# Mutating a minibinder against a bacterial Nudix hydrolase domain

The target was a bacterial Nudix hydrolase domain-containing protein.

Target sequence: MRLIREIDDTDIEREELSNPNIAYTVRKASRAVVFNSSKQVALIYVSRDKYHKLPGGGLEKGEDHVTALKRELVEEAGVEARILDEVGMIIEYRNEHRLLQISYCYLGEVADKGVDPSYTEEERNQGFILKWVHIEEAISLLENDHPKNYVGQFIKERDITFVKEVARTNV

Starting binder: SKEEILNSEKIINIERNPHDGILLLRLHTVQVSYESGRILKELRQEVELPETTPSLTVAAIIIKAIEKVDQ

Predicted starting complex, target first:
Amino acid sequence: MRLIREIDDTDIEREELSNPNIAYTVRKASRAVVFNSSKQVALIYVSRDKYHKLPGGGLEKGEDHVTALKRELVEEAGVEARILDEVGMIIEYRNEHRLLQISYCYLGEVADKGVDPSYTEEERNQGFILKWVHIEEAISLLENDHPKNYVGQFIKERDITFVKEVARTNV
Amino acid sequence: SKEEILNSEKIINIERNPHDGILLLRLHTVQVSYESGRILKELRQEVELPETTPSLTVAAIIIKAIEKVDQ
Repeated sequence: MRLIREIDDTDIEREELSNPNIAYTVRKASRAVVFNSSKQVALIYVSRDKYHKLPGGGLEKGEDHVTALKRELVEEAGVEARILDEVGMIIEYRNEHRLLQISYCYLGEVADKGVDPSYTEEERNQGFILKWVHIEEAISLLENDHPKNYVGQFIKERDITFVKEVARTNV
Repeated sequence: SKEEILNSEKIINIERNPHDGILLLRLHTVQVSYESGRILKELRQEVELPETTPSLTVAAIIIKAIEKVDQ
């Protein structure tokens, strides 16, 4: 899978910090741009912090990337998806959290409507709202997000890059 | 049956030494059994690069090192 972008504090609303020696905890995550039969993509609105994200999350013990992605799509979007292609990887250097995150993004399509999304208590506290929108609207929503929280700012830069990459290669 | 992992941790240290012109990447991975407390997997890797190595190349090297550990 191709590395398509790096994101660090210089890409977000932060003062430049110089730290020549940083130890990062590594986290791997899987994400998807998933289309339904109406050619809409799944986005999640995080109403507490007022930004949108792609469905996805961290790998759990013993999971490969596709297993983690399918679990997250059932949980966050309530769908079973067929993986069509790879979109790319993005690396994030979240220095305030000493976190190096690698996100692996896939292109998918809904294979079966599942059950309703099953949000955790933390996700309900963040006010997760599933939306299905056409890809041009998804880009507009992501472009207009202005999250004030550190993680939200990274997520905006990351997920708009993935969605734009899909839009560039698909009509 | 799988042995349950108590802790799984990957740490990467990125050290910039402009005096020596070196960028040092250290990867340390440990997996510990939940039931026995034994180390199931431990790897240490170091990569020295010129400080001038393009950031995208450094990122690709980091990703490859992490993926090698997880194979």

All structures and binding changes here were predicted by computer, not measured.

## Variant 1

Mutating the binder's glutamate 15 to methionine, arginine 16 to alanine, isoleucine 63 to lysine and isoleucine 66 to leucine greatly weakened predicted binding relative to the starting design, the first reference. No reliable pose emerged. Ile63 had nestled among target Leu3, Met89 and Ile102, a greasy patch probably unsuited to lysine's charge.

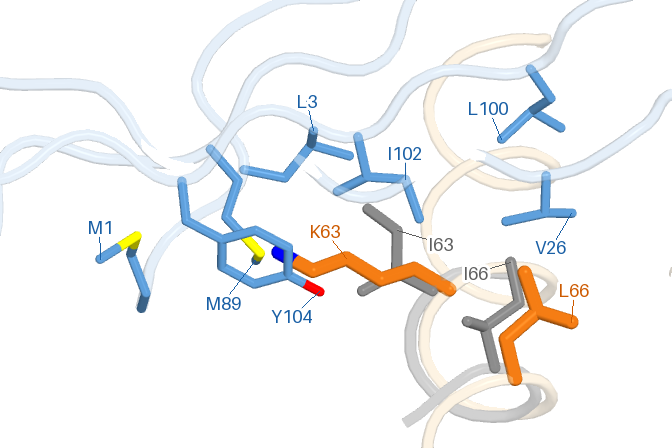
Isoleucine 63 to lysine and isoleucine 66 to leucine, overlaid on the earlier pose near target Leu3, Val26, Met89 and Ile102 (old side chains gray, new orange, target blue). In every panel, a dashed line is a polar contact in that particular model; the text goes by what most predictions agree on, which may be fewer bonds.

## Variant 2

With isoleucine 5 to tryptophan, isoleucine 12 to tyrosine, glutamate 15 to glutamine and aspartate 70 to glutamate, predicted affinity fell. Glu70 kept the salt bridge to target Lys28, but the binder shifted. Its first strand lost backbone hydrogen bonds to target Tyr24 and Val26, suggesting that disrupted strand pairing was responsible.

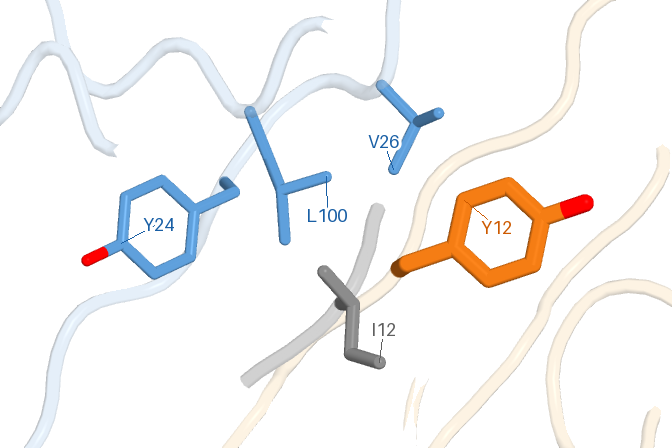
Isoleucine 12 to tyrosine, beside target Tyr24, Val26 and Leu100.

## Variant 3

Leucine 6 to phenylalanine, glutamate 15 to arginine and aspartate 70 to serine brought a large predicted impairment. Phe6 leaned on target Lys61, and Arg15 still met target Asn21. Ser70 reduced the salt bridge with target Lys28 to a hydrogen bond, so lost charge pairing may have contributed.

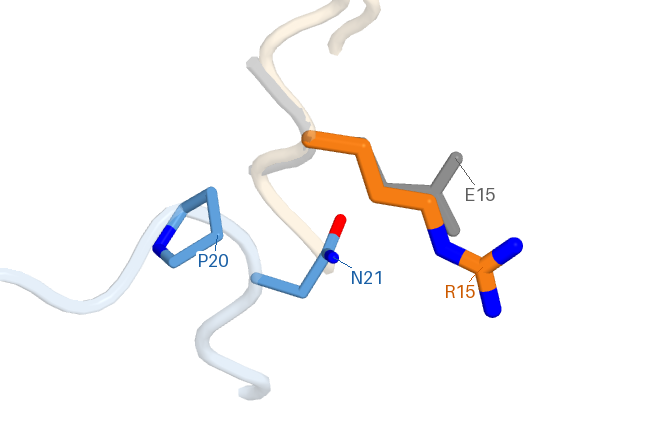
Glutamate 15 to arginine, beside target Pro20 and Asn21.

## Variant 4

Set against the reference, the variant with isoleucine 14 to glutamate, arginine 16 to isoleucine and aspartate 70 to glutamate was predicted to bind far worse. It could not be placed confidently. Ile14 had rested against target Tyr24, whose ring plausibly prefers a nonpolar neighbor to a carboxylate.

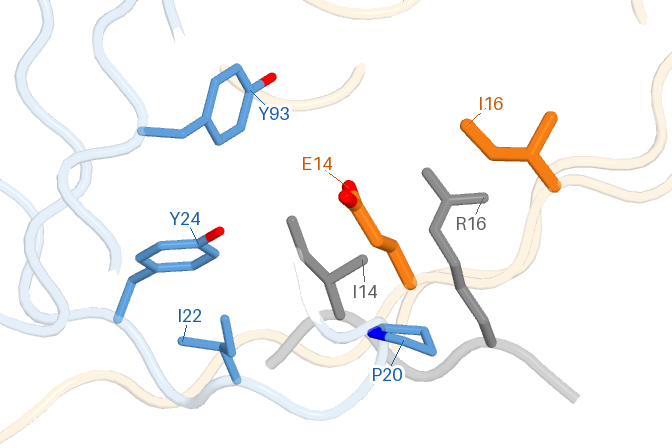
Isoleucine 14 to glutamate and arginine 16 to isoleucine, near target Pro20, Ile22 and Tyr24.

## Variant 5

Asparagine 13 to glutamate, isoleucine 66 to threonine, glutamate 67 to leucine and aspartate 70 to glutamate left modelled binding much looser. Without a dependable pose the cause was unclear, though leucine's side chain cannot replace Glu67's hydrogen bond to target Tyr104.

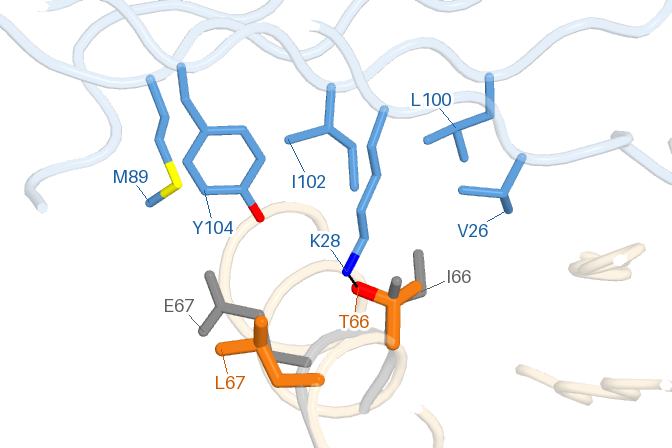
Isoleucine 66 to threonine and glutamate 67 to leucine, near target Lys28, Ile102 and Tyr104.

## Variant 6

Isoleucine 11 to methionine, glutamate 15 to glutamine, isoleucine 63 to alanine and isoleucine 66 to leucine made a far worse predicted binder. Met11 gained packing against target Tyr24 and Thr25, but on the binder's helix, Ala63 held only target Met89, and Leu66 only target Val26. Thinner helix packing probably outweighed the strand's gain.

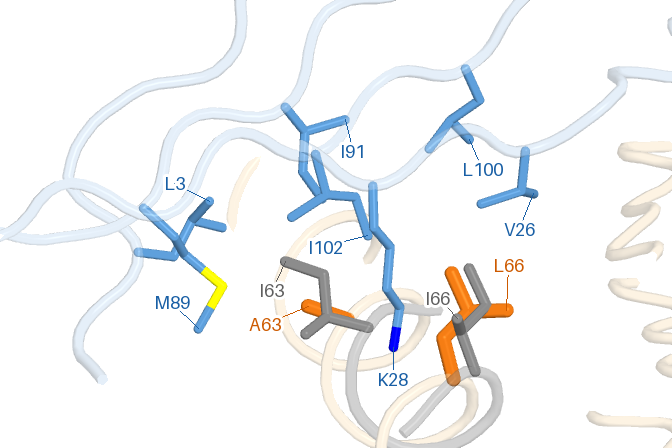
Isoleucine 63 to alanine and isoleucine 66 to leucine, near target Leu3, Val26, Met89 and Ile102.

## Variant 7

Isoleucine 12 to phenylalanine, isoleucine 14 to tyrosine and isoleucine 66 to phenylalanine weakened predicted binding. Phe12's ring met target Leu100 instead of Tyr24 and Val26, while the binder's Tyr14 lost the backbone bond to target Ile22. Three aromatic rings may have been too bulky together.

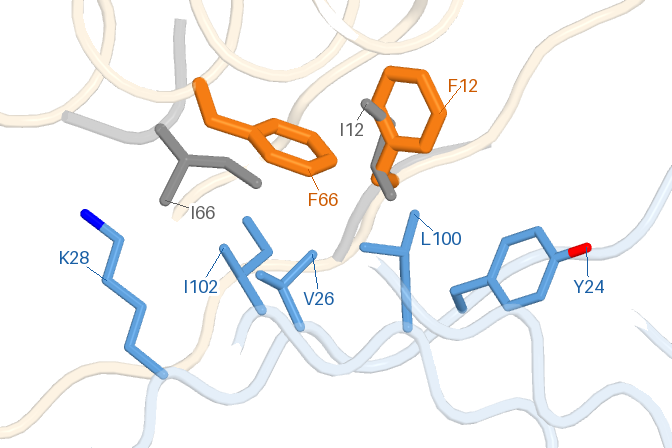
Isoleucines 12 and 66 to phenylalanine, near target Tyr24, Val26 and Leu100.

## Variant 8

With lysine 10 to tyrosine, isoleucine 11 to threonine, isoleucine 12 to glutamine and serine 55 to tyrosine, computed affinity fell sharply. The binder's strand slipped by two residues: position 12 now paired with target Val26 and position 14 with target Tyr24, leaving Tyr10 unpartnered. Tyr55's new hydrogen bond to target Asp8 apparently could not compensate.

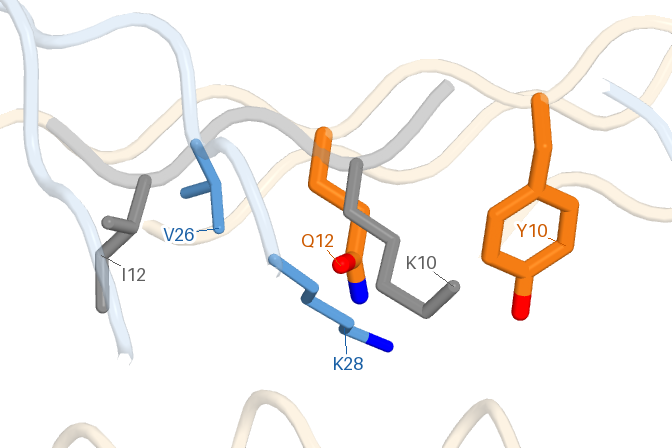
Isoleucine 12 to glutamine and lysine 10 to tyrosine, near target Val26 and Lys28, with the old binder overlaid on the new pose.

## Variant 9

Leucine 6 to valine, glutamate 15 to arginine, arginine 16 to isoleucine and alanine 59 to glutamate caused a severe predicted impairment. The pose was uncertain. Ala59 had sat against target Glu6 and Ile91, where glutamate could bring both crowding and charge repulsion.

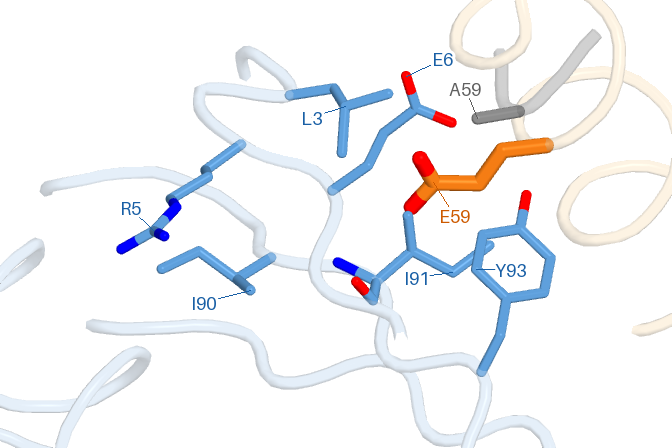
Alanine 59 to glutamate, overlaid on the earlier pose near target Glu6, Ile91 and Tyr93.

## Variant 10

Against the reference, lysine 10 to methionine, glutamate 15 to serine, glutamine 45 to valine and alanine 60 to glutamate gave superior predicted binding. Met10 and Ser15 preserved contacts with target Val26 and Asn21, respectively. Val45 stayed off the interface, and Glu60 only grazed target Leu3. Beyond a new hydrogen bond from Asn13 to target Asn21, the contacts explained little. All four mutations carried forward into the new reference.

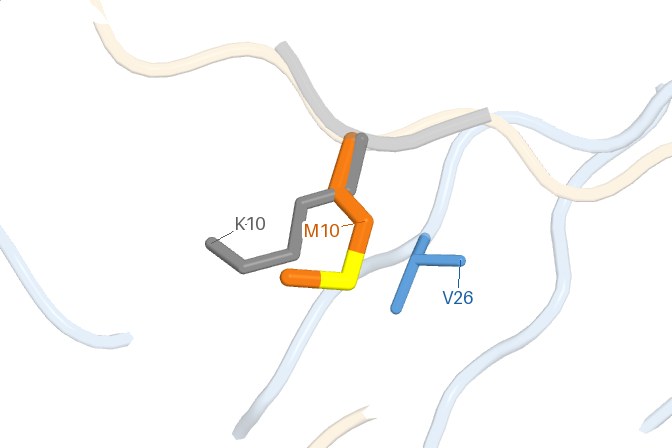
Lysine 10 to methionine, beside target Val26.

## Variant 11

Isoleucine 11 to leucine, isoleucine 12 to glycine and tyrosine 34 to glutamate left predicted binding about as tight, and the reference stood. Gly12 gave up side-chain packing but kept its backbone bond to target Tyr24, while Glu34 gained a salt bridge to target Lys61. Either that packing was dispensable or gains offset its loss.

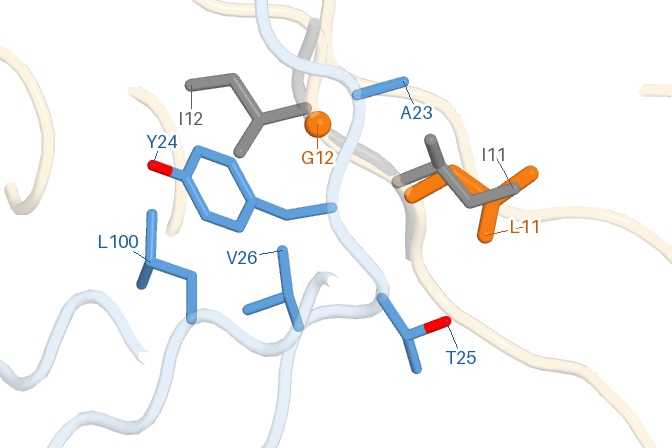
Isoleucine 12 to glycine and isoleucine 11 to leucine, near target Tyr24, Thr25 and Val26.

## Variant 12

Tyrosine 34 to glutamine, leucine 56 to arginine, alanine 59 to glycine and isoleucine 66 to tyrosine made a worse predicted binder. Arg56 formed a salt bridge with target Glu6. However, Gly59 lost packing against target Glu6 and Ile91, and Glu67's bond to target Tyr104 disappeared, which together perhaps cost more.

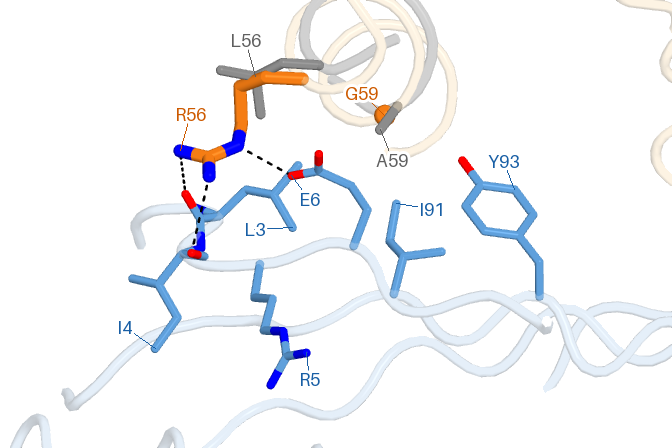
Leucine 56 to arginine and alanine 59 to glycine, near target Leu3, Glu6 and Ile91.

## Variant 13

Isoleucine 5 to valine, isoleucine 14 to methionine, tyrosine 34 to arginine and isoleucine 66 to serine had little effect on predicted binding and were not kept. Met14, still nonpolar, preserved the contacts with target Ile22 and Tyr24. Ser66 exchanged hydrophobic packing for hydrogen bonding to target Lys28, possibly an even trade.

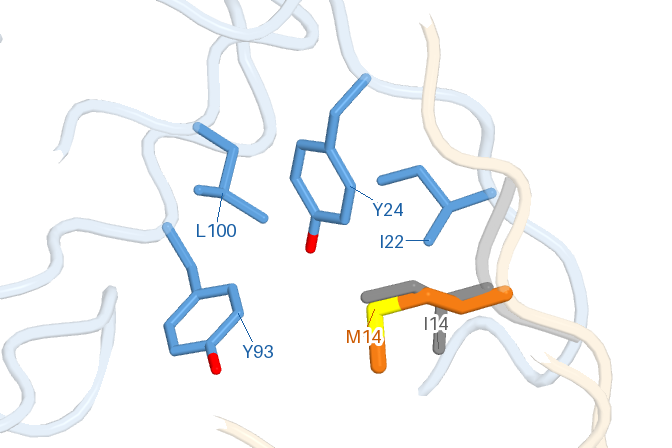
Isoleucine 14 to methionine, beside target Ile22 and Tyr24.

## Variant 14

With arginine 16 to glutamate, alanine 59 to serine and aspartate 70 to glutamate, predicted affinity dropped steeply. Ser59 added hydrogen bonds to target Glu6 and Tyr93. But Glu16 lost the backbone bond to target Pro20, and Glu70 the salt bridge to target Lys28, probably loosening both strand and helix.

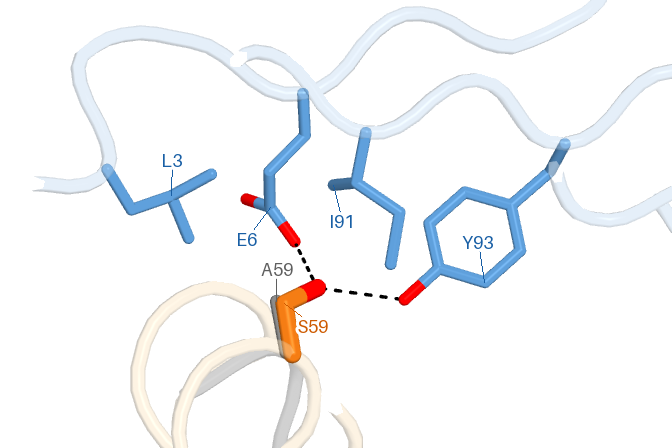
Alanine 59 to serine, near target Glu6, Ile91 and Tyr93.

## Variant 15

Serine 15 to proline, tyrosine 34 to arginine and isoleucine 63 to valine produced a large predicted impairment. Proline fits strands poorly, which may explain why neighboring Arg16 lost its backbone bond to target Pro20. The shorter Val63 no longer reached target Leu3. Arg34 approached the like-charged target Lys61, although variant 13 had tolerated that.

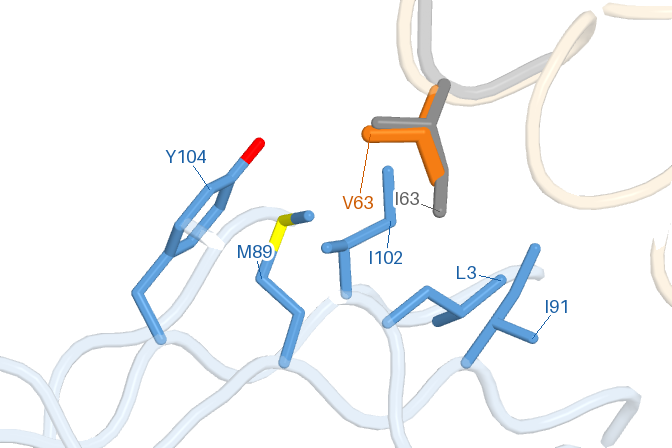
Isoleucine 63 to valine, near target Leu3, Met89 and Ile102.

## Variant 16

Compared with the reference, tyrosine 34 to leucine, glutamate 48 to lysine and alanine 59 to serine gave stronger predicted binding, and all three were kept. Leu34 and Lys48 made no lasting target contact. Ser59 retained alanine's packing while hydrogen bonding to target Glu6 and Tyr93, this time without variant 14's losses at positions 16 and 70. It was the likeliest contributor, though never tested alone.

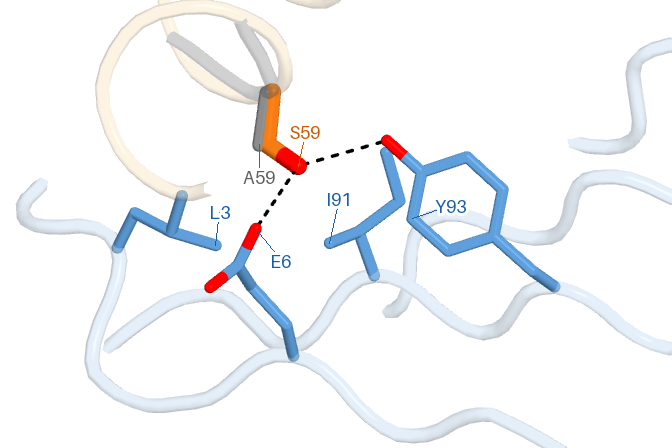
Alanine 59 to serine, beside target Leu3, Glu6, Ile91 and Tyr93.

## Variant 17

Isoleucine 12 to methionine, leucine 56 to isoleucine, serine 59 to threonine and isoleucine 62 to leucine left modelled binding less tight than the new reference's. Thr59 kept serine's hydrogen bonds, but Met12's side chain left target Tyr24 and Val26 for Leu100. Ile56 lost contact with target Leu3 and the backbone bond to target Glu6. Even among hydrophobic residues, shape seemed to matter.

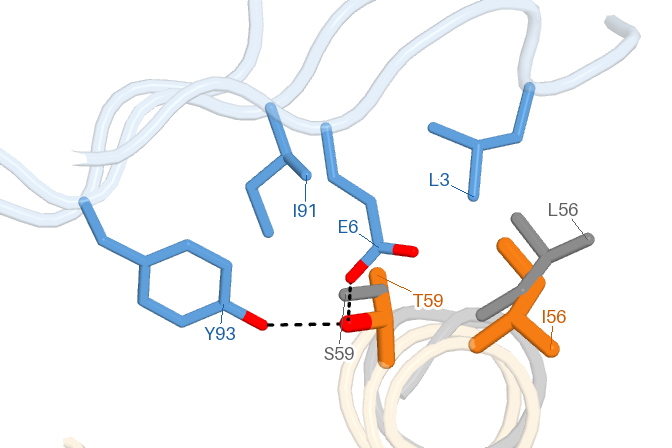
Serine 59 to threonine and leucine 56 to isoleucine, near target Leu3, Glu6 and Tyr93.

## What this target wants

The best design was variant 16, which also carried variant 10's mutations: SKEEILNSEMIINISRNPHDGILLLRLHTVQVSLESGRILKELRVEVKLPETTPSLTVSEIIIKAIEKVDQ

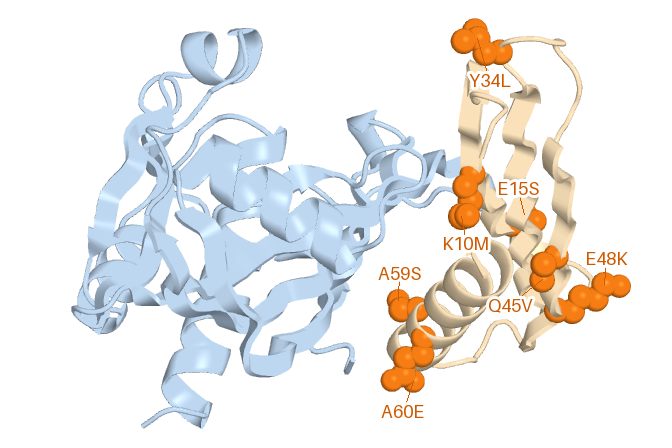
The final complex, with the target pale blue, the binder pale orange and side chains changed from the start as orange spheres.

The predictions favored a binder strand whose positions 10, 12, 14 and 16 paired, backbone to backbone, with target Val26, Tyr24, Ile22 and Pro20. Nonpolar, nonaromatic side chains suited the first three, and every variant replacing Arg16 fared far worse.

On the helix, they favored Ser55, Leu56 and a small hydroxyl side chain at 59 around target Glu6. Ile63 filled the hydrophobic patch of target Leu3, Met89, Ile91 and Ile102. Farther along, Glu67 hydrogen bonded to target Tyr104 and Asp70 paired with target Lys28, while position 66 accepted isoleucine or serine.

Because mutations always came in groups, the cautions are inferences. The predictions favored avoiding proline or clustered aromatics in the pairing strand, charge at 14, 59 or 63, a smaller residue at 63, and any replacement of Asp70, even by glutamate.